The starting design was a nanobody directed at the bacterial UPF0235 protein GWN00_26700. All structures here were computer models, and every effect on binding was predicted from them rather than measured.

Target: MQKFKITNAEGGAAFQVMVTPNANTNQLIGKENDVVQIDLKVVSNHAAIDRALVAFLAEKLGLSLEKIAITAGKSVEKRVVIVMGITPEEVEERLFR

Starting nanobody: DVQLVESGGGLVHPGGSLRLSCAASGRGVRNLIYGWFRQAPGKDREFVAAIIWIVDTTYYADSVQGRFTISRDNDKNSVYLQMNSLKPEDTAVYYCAAKGLNGLIDDPSDYDYWGRGTQVTVSS

The two are predicted to dock like this:
């Protein structure tokens, strides 16, 4: 997934995430084909995964929860995460440094 | 409130092109996801394409991938659908729609704002 600069005054980024639920720990695994791979210690339920993903990313990125949105499609298992208030470069640095 | 006005529909021969426009006005129009949906007679509305405005990220239904391009113009607060290589099965009323950033990008029930539609007819 490409990371893009948001065109509003706050700035922001979007990226794709693949979540592996039922993991032993919450952890960032890495990137595969521009999709961020994340393990979450959460049951395999879409709402539970989204809540856990928002919480995990908020801590990793140093953002309040309301700066993070998650959107998905019925035909797409990958999630699109939208973060506000930081640049794509800042997301990359904070996730992968 | 957000208001959406579509334009650019019309009659075109198979293989032709059309460009649809959707002018958005109201509060917070740049913090929305915009979608194009279409409805042929006797069928349900179907997802065509969407764009997440703030990050310029695009999404396409399989049936239009490679033929249609969704885009936006910041200066005009407008979303466009460039439709190339049109086929008779693309004949439908095309609707511009918008929603908040969470939820499903390809489900019409998640969209809160709708235009009144513009007719596209692809016929010999």
């Amino acid at each position: 997934m490409q990371k893009f600069k948001i065109t509003n005054a706050e700035g922001g980024a979007a990226f794709q995430v693949m979540v592996t639920p039922n993991a032993n720990t919450n952890q960032l695994i890495g990137k595969e084909n521009d999709v961020v791979q994340i393990d979450l210690k959460v049951v395999s339920n879409h709402a539970a995964i989204d809540r856990a993903l928002v919480a995990f990313l908020a801590e990793k990125l140093g953002l309040s929860l309301e700066k993070i949105a998650i959107t998905a499609g019925k035909s797409v298992e990958k999630r699109v995460v939208i973060v506000m208030g930081i640049t794509p470069e800042e997301v990359e640095e904070r996730l992968f440094r | 409130d957000v208001q959406l006005v579509e334009s650019g529909g019309g009659l075109v021969h198979p293989g032709g092109s059309l460009r649809l426009s959707c002018a958005a006005s109201g509060r917070g129009v740049r913090n929305l996801i915009y979608g194009w949906f279409r409805q042929a007679p006797g069928k349900d509305r179907e997802f065509v394409a969407a764009i997440i405005w703030i990050v310029d990220t695009t999404y396409y239904a399989d049936s239009v991938q490679g033929r249609f391009t969704i885009s936006r113009d910041n200066d005009k607060n407008s979303v466009y659908l460039q439709m190339n290589s049109l086929k008779p099965e693309d004949t439908a009323v095309y609707y511009c729609a918008a929603k908040g950033l969470n939820g499903l990008i390809d489900d019409p029930s998640d969209y809160d704002y709708w235009g009144r539609g513009t007719q596209v007819t692809v016929s010999s």

Residues are numbered sequentially along each chain, without an antibody numbering scheme.

The nanobody's CDR3 ran alongside a target strand and the loop that follows it. Binder Asn102 lay against target Ala69 and hydrogen-bonded to the backbone of Ile70. The backbone of binder Gly103 bonded to Ile70, Thr71 and Ala72, and that of binder Ile105 to Ala72. Binder Leu104, Asp106 and Asp107 followed the target loop from Ala72 to Ser75.

Nearby, binder Leu101 and the CDR2 residues Ile52, Ile54 and Val55 covered a hydrophobic patch formed by target Ile6, Ala14, Ile82 and Met84. Binder Tyr59 met target Val76, and Ile33 in CDR1 rested on target Thr71.

When K99R+L104E was introduced into the starting design, the predicted complex was weaker. In CDR3, Lys99 had only grazed target Thr71, while Leu104 had lain against target Ala72 and Gly73. The mutant could not be placed reliably on the target. Putting a charged glutamate where leucine had covered the loop may have been costly, but its effect could not be separated from that of the arginine.

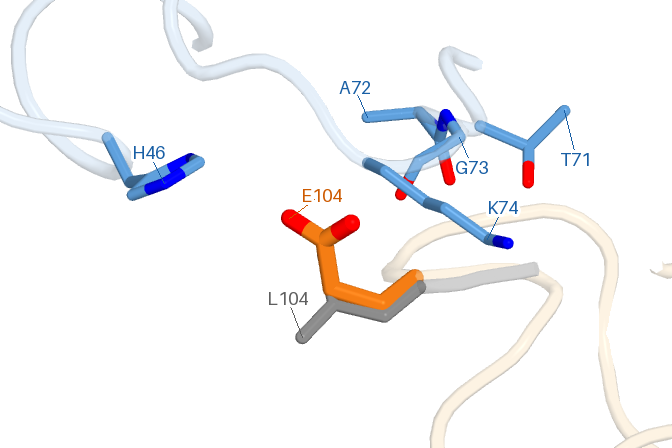
L104E near target His46 and Thr71 to Lys74, with the old side chain in gray, the new one in orange and target residues in blue. Only one of the repeated predictions is pictured each time, with dashes for its possible hydrogen bonds; only those that persist from model to model count as bonds in the text.

The modeled complex suggested that I54W greatly loosened binding relative to the starting design. Ile54 in CDR2 had nestled among target Ile6, Ile82 and Met84, and with tryptophan there no dependable binding arrangement emerged. Both residues are hydrophobic, so the likely difficulty was fitting a broad, rigid ring into a space suited to a compact side chain.

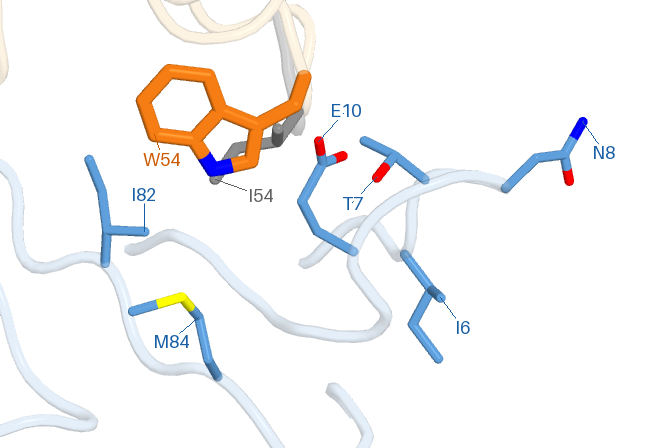
I54W with target Ile6, Ile82 and Met84.

I105W, compared with the starting design, was predicted to enhance affinity greatly. Ile105 in CDR3 had contributed only its backbone hydrogen bond to target Ala72. Tryptophan kept that bond and also spread over Thr71, Ala72 and Gly73. Small residues such as alanine and glycine leave the backbone exposed, which probably gave the flat indole ring a surface to lie on.

Elsewhere, binder Val55 picked up target Phe4 and binder Leu101 picked up Ala69, while Leu104 left Gly73 and Asp106 lost its hydrogen bond to Ser75. This mutant became the best design so far.

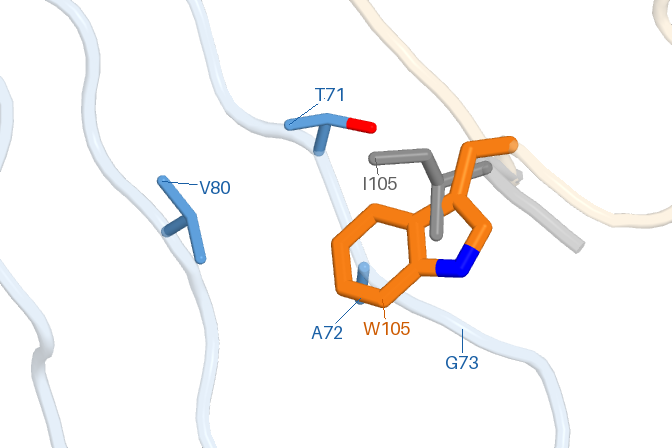
I105W with target Thr71, Ala72, Gly73 and Val80.

Following G103T, the nanobody was expected to bind much more weakly than the best design so far. Gly103 had held the CDR3 backbone against target Ile70, Thr71 and Ala72 through hydrogen bonds, and the threonine mutant had no well-defined position on the target. Glycine can approach another chain closely and adopt backbone angles that are difficult for other residues. A branched side chain plausibly interfered with one or both.

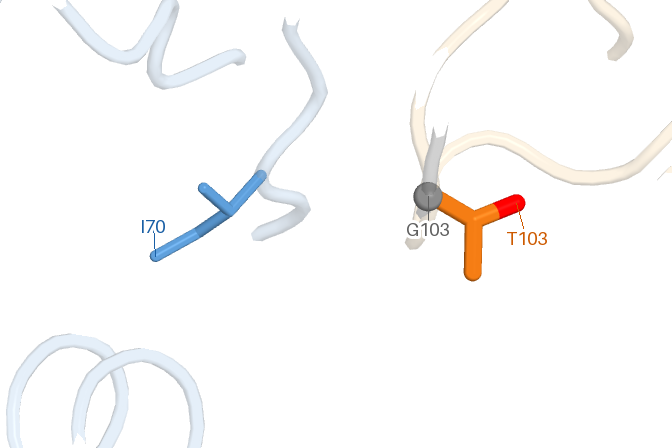
G103T beside target Ile70, with the mutant laid onto the earlier design's pose.

With L101T+N102L, predicted binding fell far below that of the best design so far. In CDR3, Leu101 had spanned target Ala69 and Ile82, and Asn102 had touched Ala69 while bonding to the Ile70 backbone. The model could not settle on a complex for this mutant. Threonine offers less hydrophobic reach than leucine, and a leucine side chain cannot hydrogen-bond as asparagine does, so either mutation could have been responsible.

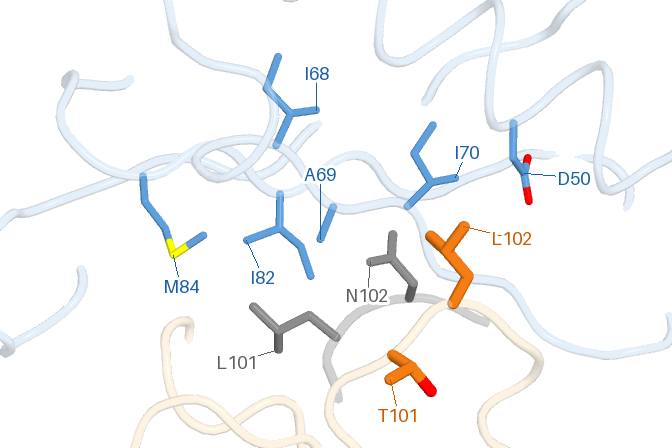
L101T+N102L laid onto the earlier design's pose, near target Ala69, Ile70 and Ile82.

When I33R was introduced, the modeled complex was weaker than that of the best design so far. Ile33 in CDR1 had sat against target Thr71, whereas arginine only brushed it. Threonine's methyl group offers a small nonpolar contact, which a long, charged side chain was probably ill suited to cover.

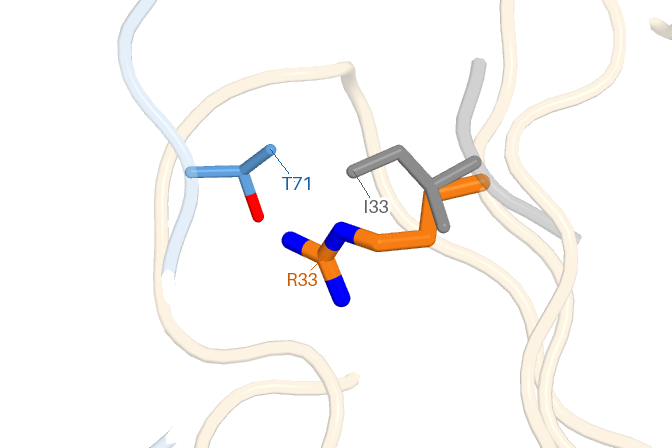
I33R beside target Thr71.

The model suggested that I33F loosened binding relative to the best design so far. Phenylalanine still met target Thr71, as isoleucine had, but binder Val55 exchanged target Phe4 for Ala13. Keeping a hydrophobic contact at position 33 was apparently not enough, and the larger ring may have shifted the way the neighboring CDR2 sat.

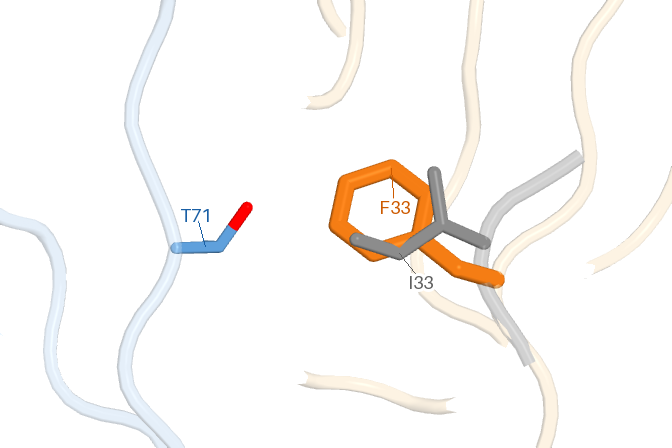
I33F beside target Thr71.

V55I, compared with the best design so far, was predicted to enhance affinity. At this CDR2 position, isoleucine touched target Phe4 and Ala14 just as valine had, while binder Ile52 lost contact with target Ile82. The contacts alone did not explain the gain, although an extra carbon may have filled the hydrophobic space more snugly. V55I was carried forward alongside I105W.

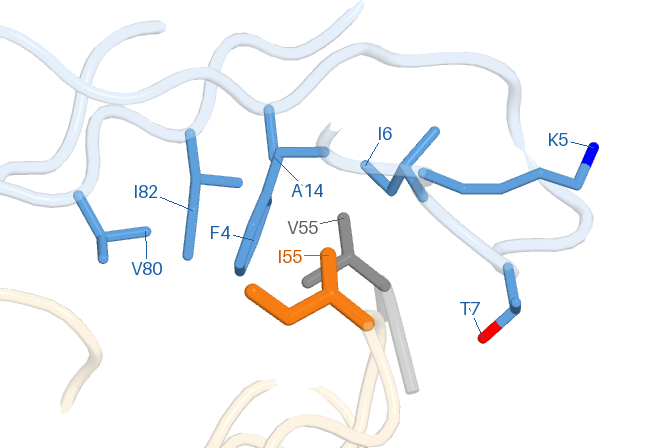
V55I among target Phe4, Ile6, Ala14 and Ile82.

Following W105S, the nanobody was expected to bind far more weakly than the best design so far. Trp105 had covered target Thr71, Ala72 and Gly73, and with serine the model gave no trustworthy placement. Serine has the same backbone groups for bonding to Ala72, so the result pointed to the loss of the large side chain.

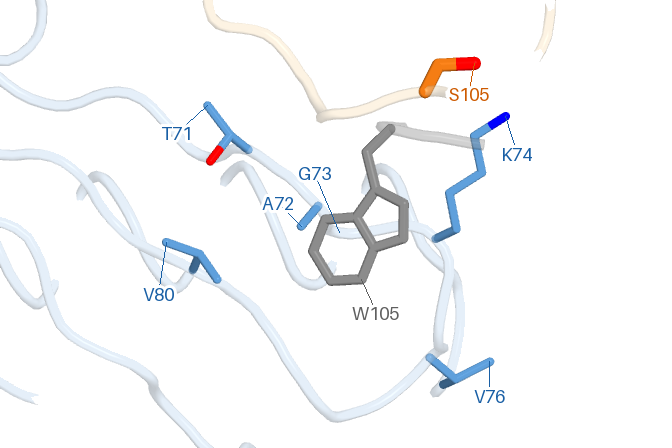
W105S with target Thr71 to Lys74, Val76 and Val80.

With L101I, predicted binding declined from the best design so far. Leucine had reached both target Ala69 and Ile82, but isoleucine retained only Ala69. The two residues have the same atoms, but isoleucine branches closer to the backbone. That difference in shape probably left it unable to bridge the two target strands.

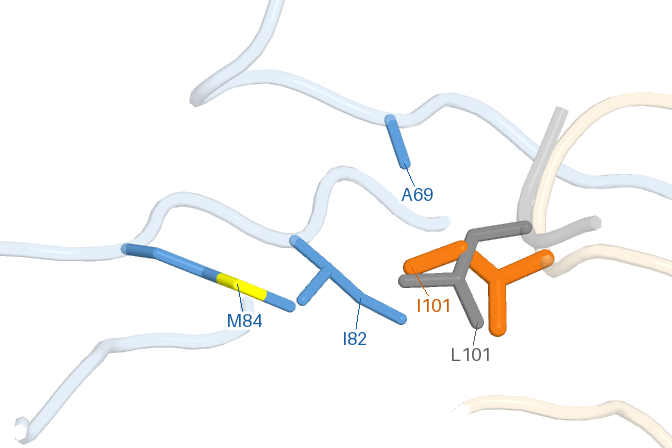
L101I with target Ala69, Ile82 and Met84.

When W105F was introduced, the computed complex was weaker than that of the best design so far. Phenylalanine preserved the backbone bond to target Ala72 and the contacts with Ala72 and Gly73, and binder Leu104 regained Gly73. Unlike tryptophan, however, it did not cover Thr71. A single aromatic ring seemed to supply only part of what the larger indole had offered.

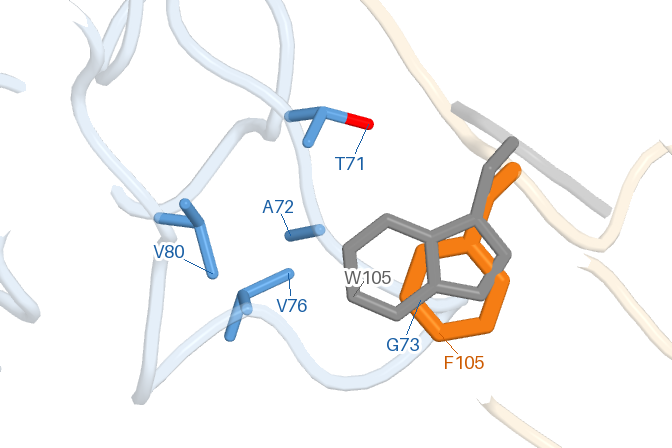
W105F with target Thr71, Ala72, Gly73 and Val76.

The modeled complex suggested that G28N+N31Q tightened binding relative to the best design so far. Both positions lie in CDR1. Residue 28 made no lasting target contact as either glycine or asparagine. Asn31 had only skimmed target Met84, whereas the longer Gln31 rested against target Ile6.

That added reach was a plausible explanation, but the mutations were not tried separately, and Asn28 could have influenced the loop's shape. Both joined V55I and I105W in the best design so far.

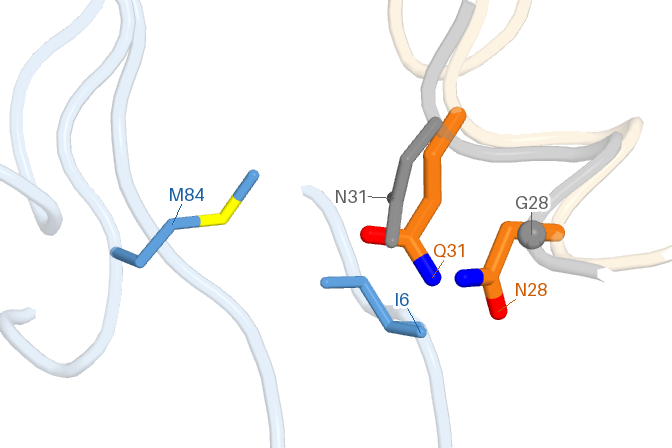
G28N+N31Q with target Ile6 and Met84.

I33M, compared with the best design so far, was predicted to reduce affinity. Methionine maintained the contact with target Thr71, and binder Ile52 regained target Ile82, but binder Gln31 lost Ile6. Arginine, phenylalanine and methionine all extend farther than isoleucine and lack its branch next to the backbone. Taken together, their results suggested a preference for a compact, branched residue here.

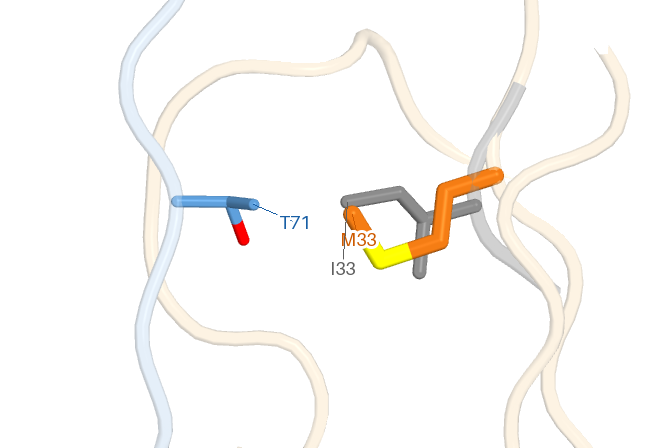
I33M beside target Thr71.

Following N102W, the nanobody was expected to bind much more weakly than the best design so far. Tryptophan touched target Asp50, Val54, Ala69 and Ile70, but gave up the hydrogen bond that asparagine had made to the Ile70 backbone. Binder Ile55 also lost target Gln2, and binder Leu104 moved from His46 to Ala72.

Touching more of the target therefore did not ensure a better prediction. The lost hydrogen bond and the added bulk may both have outweighed the new contacts.

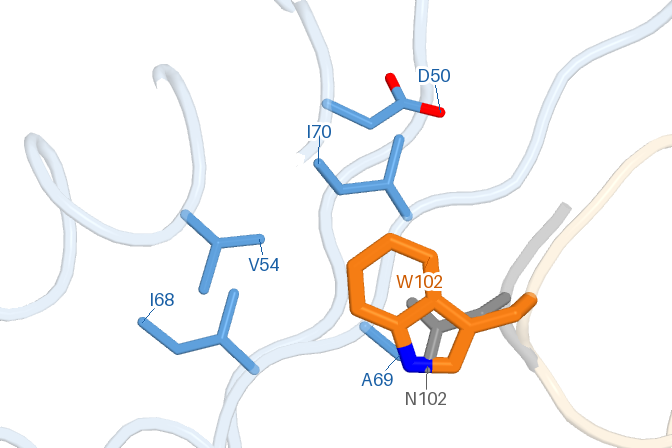
N102W with target Asp50, Val54 and Ile68 to Ile70.

With D107Y, predicted binding held about level with the best design so far. Tyrosine lay against target Lys74 as aspartate had, while binder Leu104 lost target His46. An aromatic ring can rest along a lysine's hydrocarbon stem, and the result suggested that a negative charge was not essential at this CDR3 position. With no clear gain, Asp107 was retained.

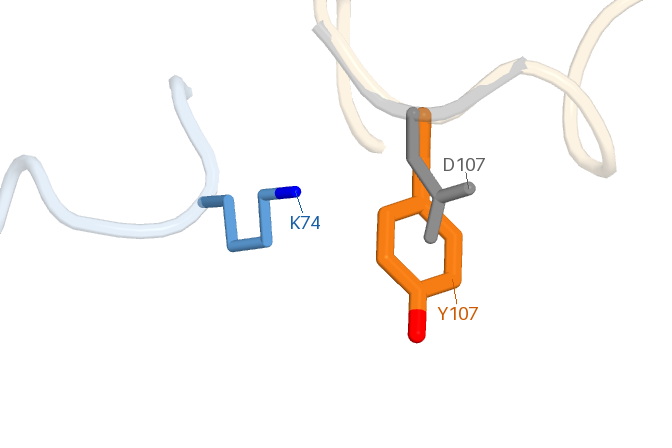
D107Y beside target Lys74.

When W105V was introduced, the predicted complex was weaker than that of the best design so far. In that design, Trp105 extended across target Thr71, Ala72, Gly73 and Val76. Valine kept only the contact and backbone bond with Ala72.

Binder Gly103 also lost its bond to Thr71, Leu104 left Lys74, and Asp106 left Gly73. New CDR2 contacts with target Thr71 and Ile82 did not make up the difference. The tryptophan may thus have helped to seat its CDR3 neighbors as well as covering the target itself.

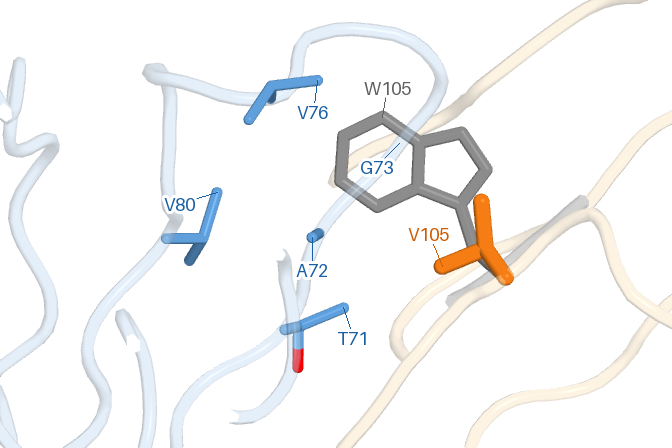
W105V with target Thr71, Ala72, Gly73 and Val76.

The model suggested that G103T+L104T greatly loosened binding relative to the best design so far. Gly103 had bonded to target Ile70, Thr71 and Ala72, and Leu104 had touched target His46 and Lys74. The double mutant could not be positioned with any certainty. Since G103T alone had produced a similarly large predicted loss in an earlier design, this result said little about threonine at position 104.

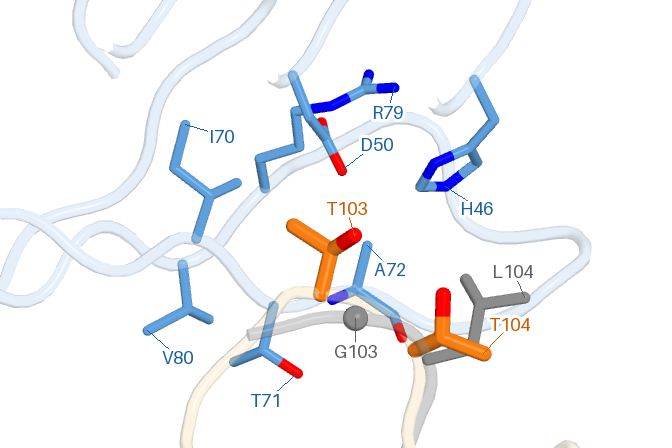
G103T+L104T laid onto the earlier design's pose, near target His46, Asp50 and Ile70 to Ala72.

W105L, compared with the best design so far, was predicted to reduce affinity sharply. Leucine kept the contact and backbone bond with target Ala72 but lost tryptophan's coverage of Thr71, Gly73 and Val76. Binder Leu104 and Asp107 both left target Lys74, although Ile54 gained target Ile82. The contacts did not clearly explain why the loss exceeded that with the smaller valine, but neither aliphatic residue reproduced the indole's broad footprint.

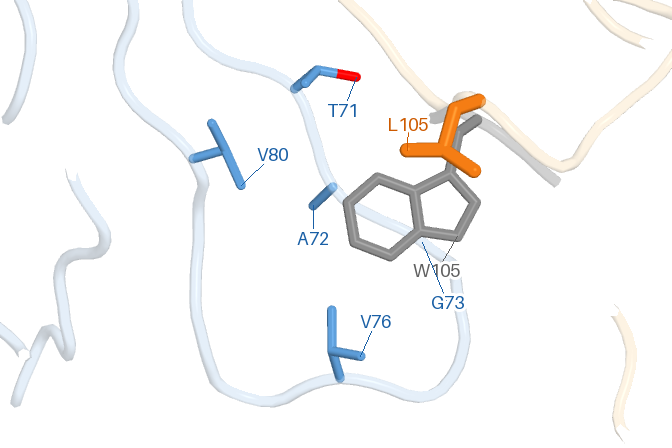
W105L with target Thr71, Ala72, Gly73 and Val76.

The best design overall carried G28N+N31Q+V55I+I105W. It was predicted to bind far better than the starting nanobody, and its interface was modeled with confidence.

Final nanobody: DVQLVESGGGLVHPGGSLRLSCAASGRNVRQLIYGWFRQAPGKDREFVAAIIWIIDTTYYADSVQGRFTISRDNDKNSVYLQMNSLKPEDTAVYYCAAKGLNGLWDDPSDYDYWGRGTQVTVSS

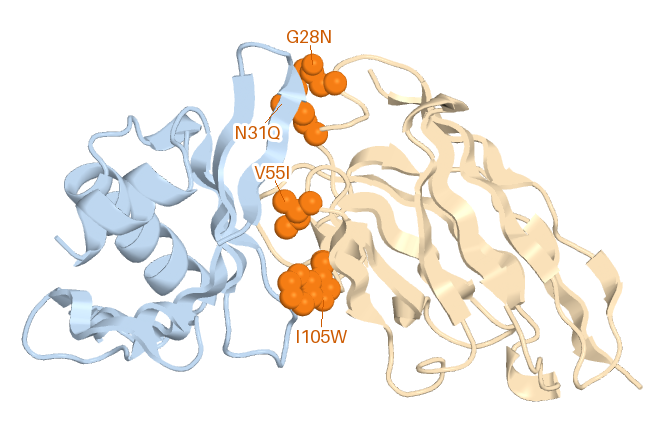
The final complex, with the target in pale blue, the nanobody in pale orange and the side chains that differ from the start as orange spheres.

For this target, the predictions favored a CDR3 that hydrogen-bonded closely to Ile70 through Ala72 and covered the adjoining loop. That called for glycine at binder position 103, with the small, polar Asn102 beside it and Leu101 reaching target Ile82. At position 105 they favored tryptophan, whose broad ring lay across target Thr71 to Gly73 and Val76, over every smaller residue tried. Binder Leu104 and Asp106 stayed against target Lys74, though neither was tested alone, and position 107 accepted either aspartate or tyrosine.

Outside CDR3, the predictions favored moderately sized, branched hydrophobic residues: binder Ile33 against target Thr71, and Ile54 and Ile55 on the patch around target Phe4 and Ala14. Binder Gln31, reaching target Ile6, was favored in combination with Asn28. The changes they argued against were longer side chains at binder position 33, tryptophan at 54 or 102, isoleucine at 101, threonine at 103, and any of the tested replacements for Trp105.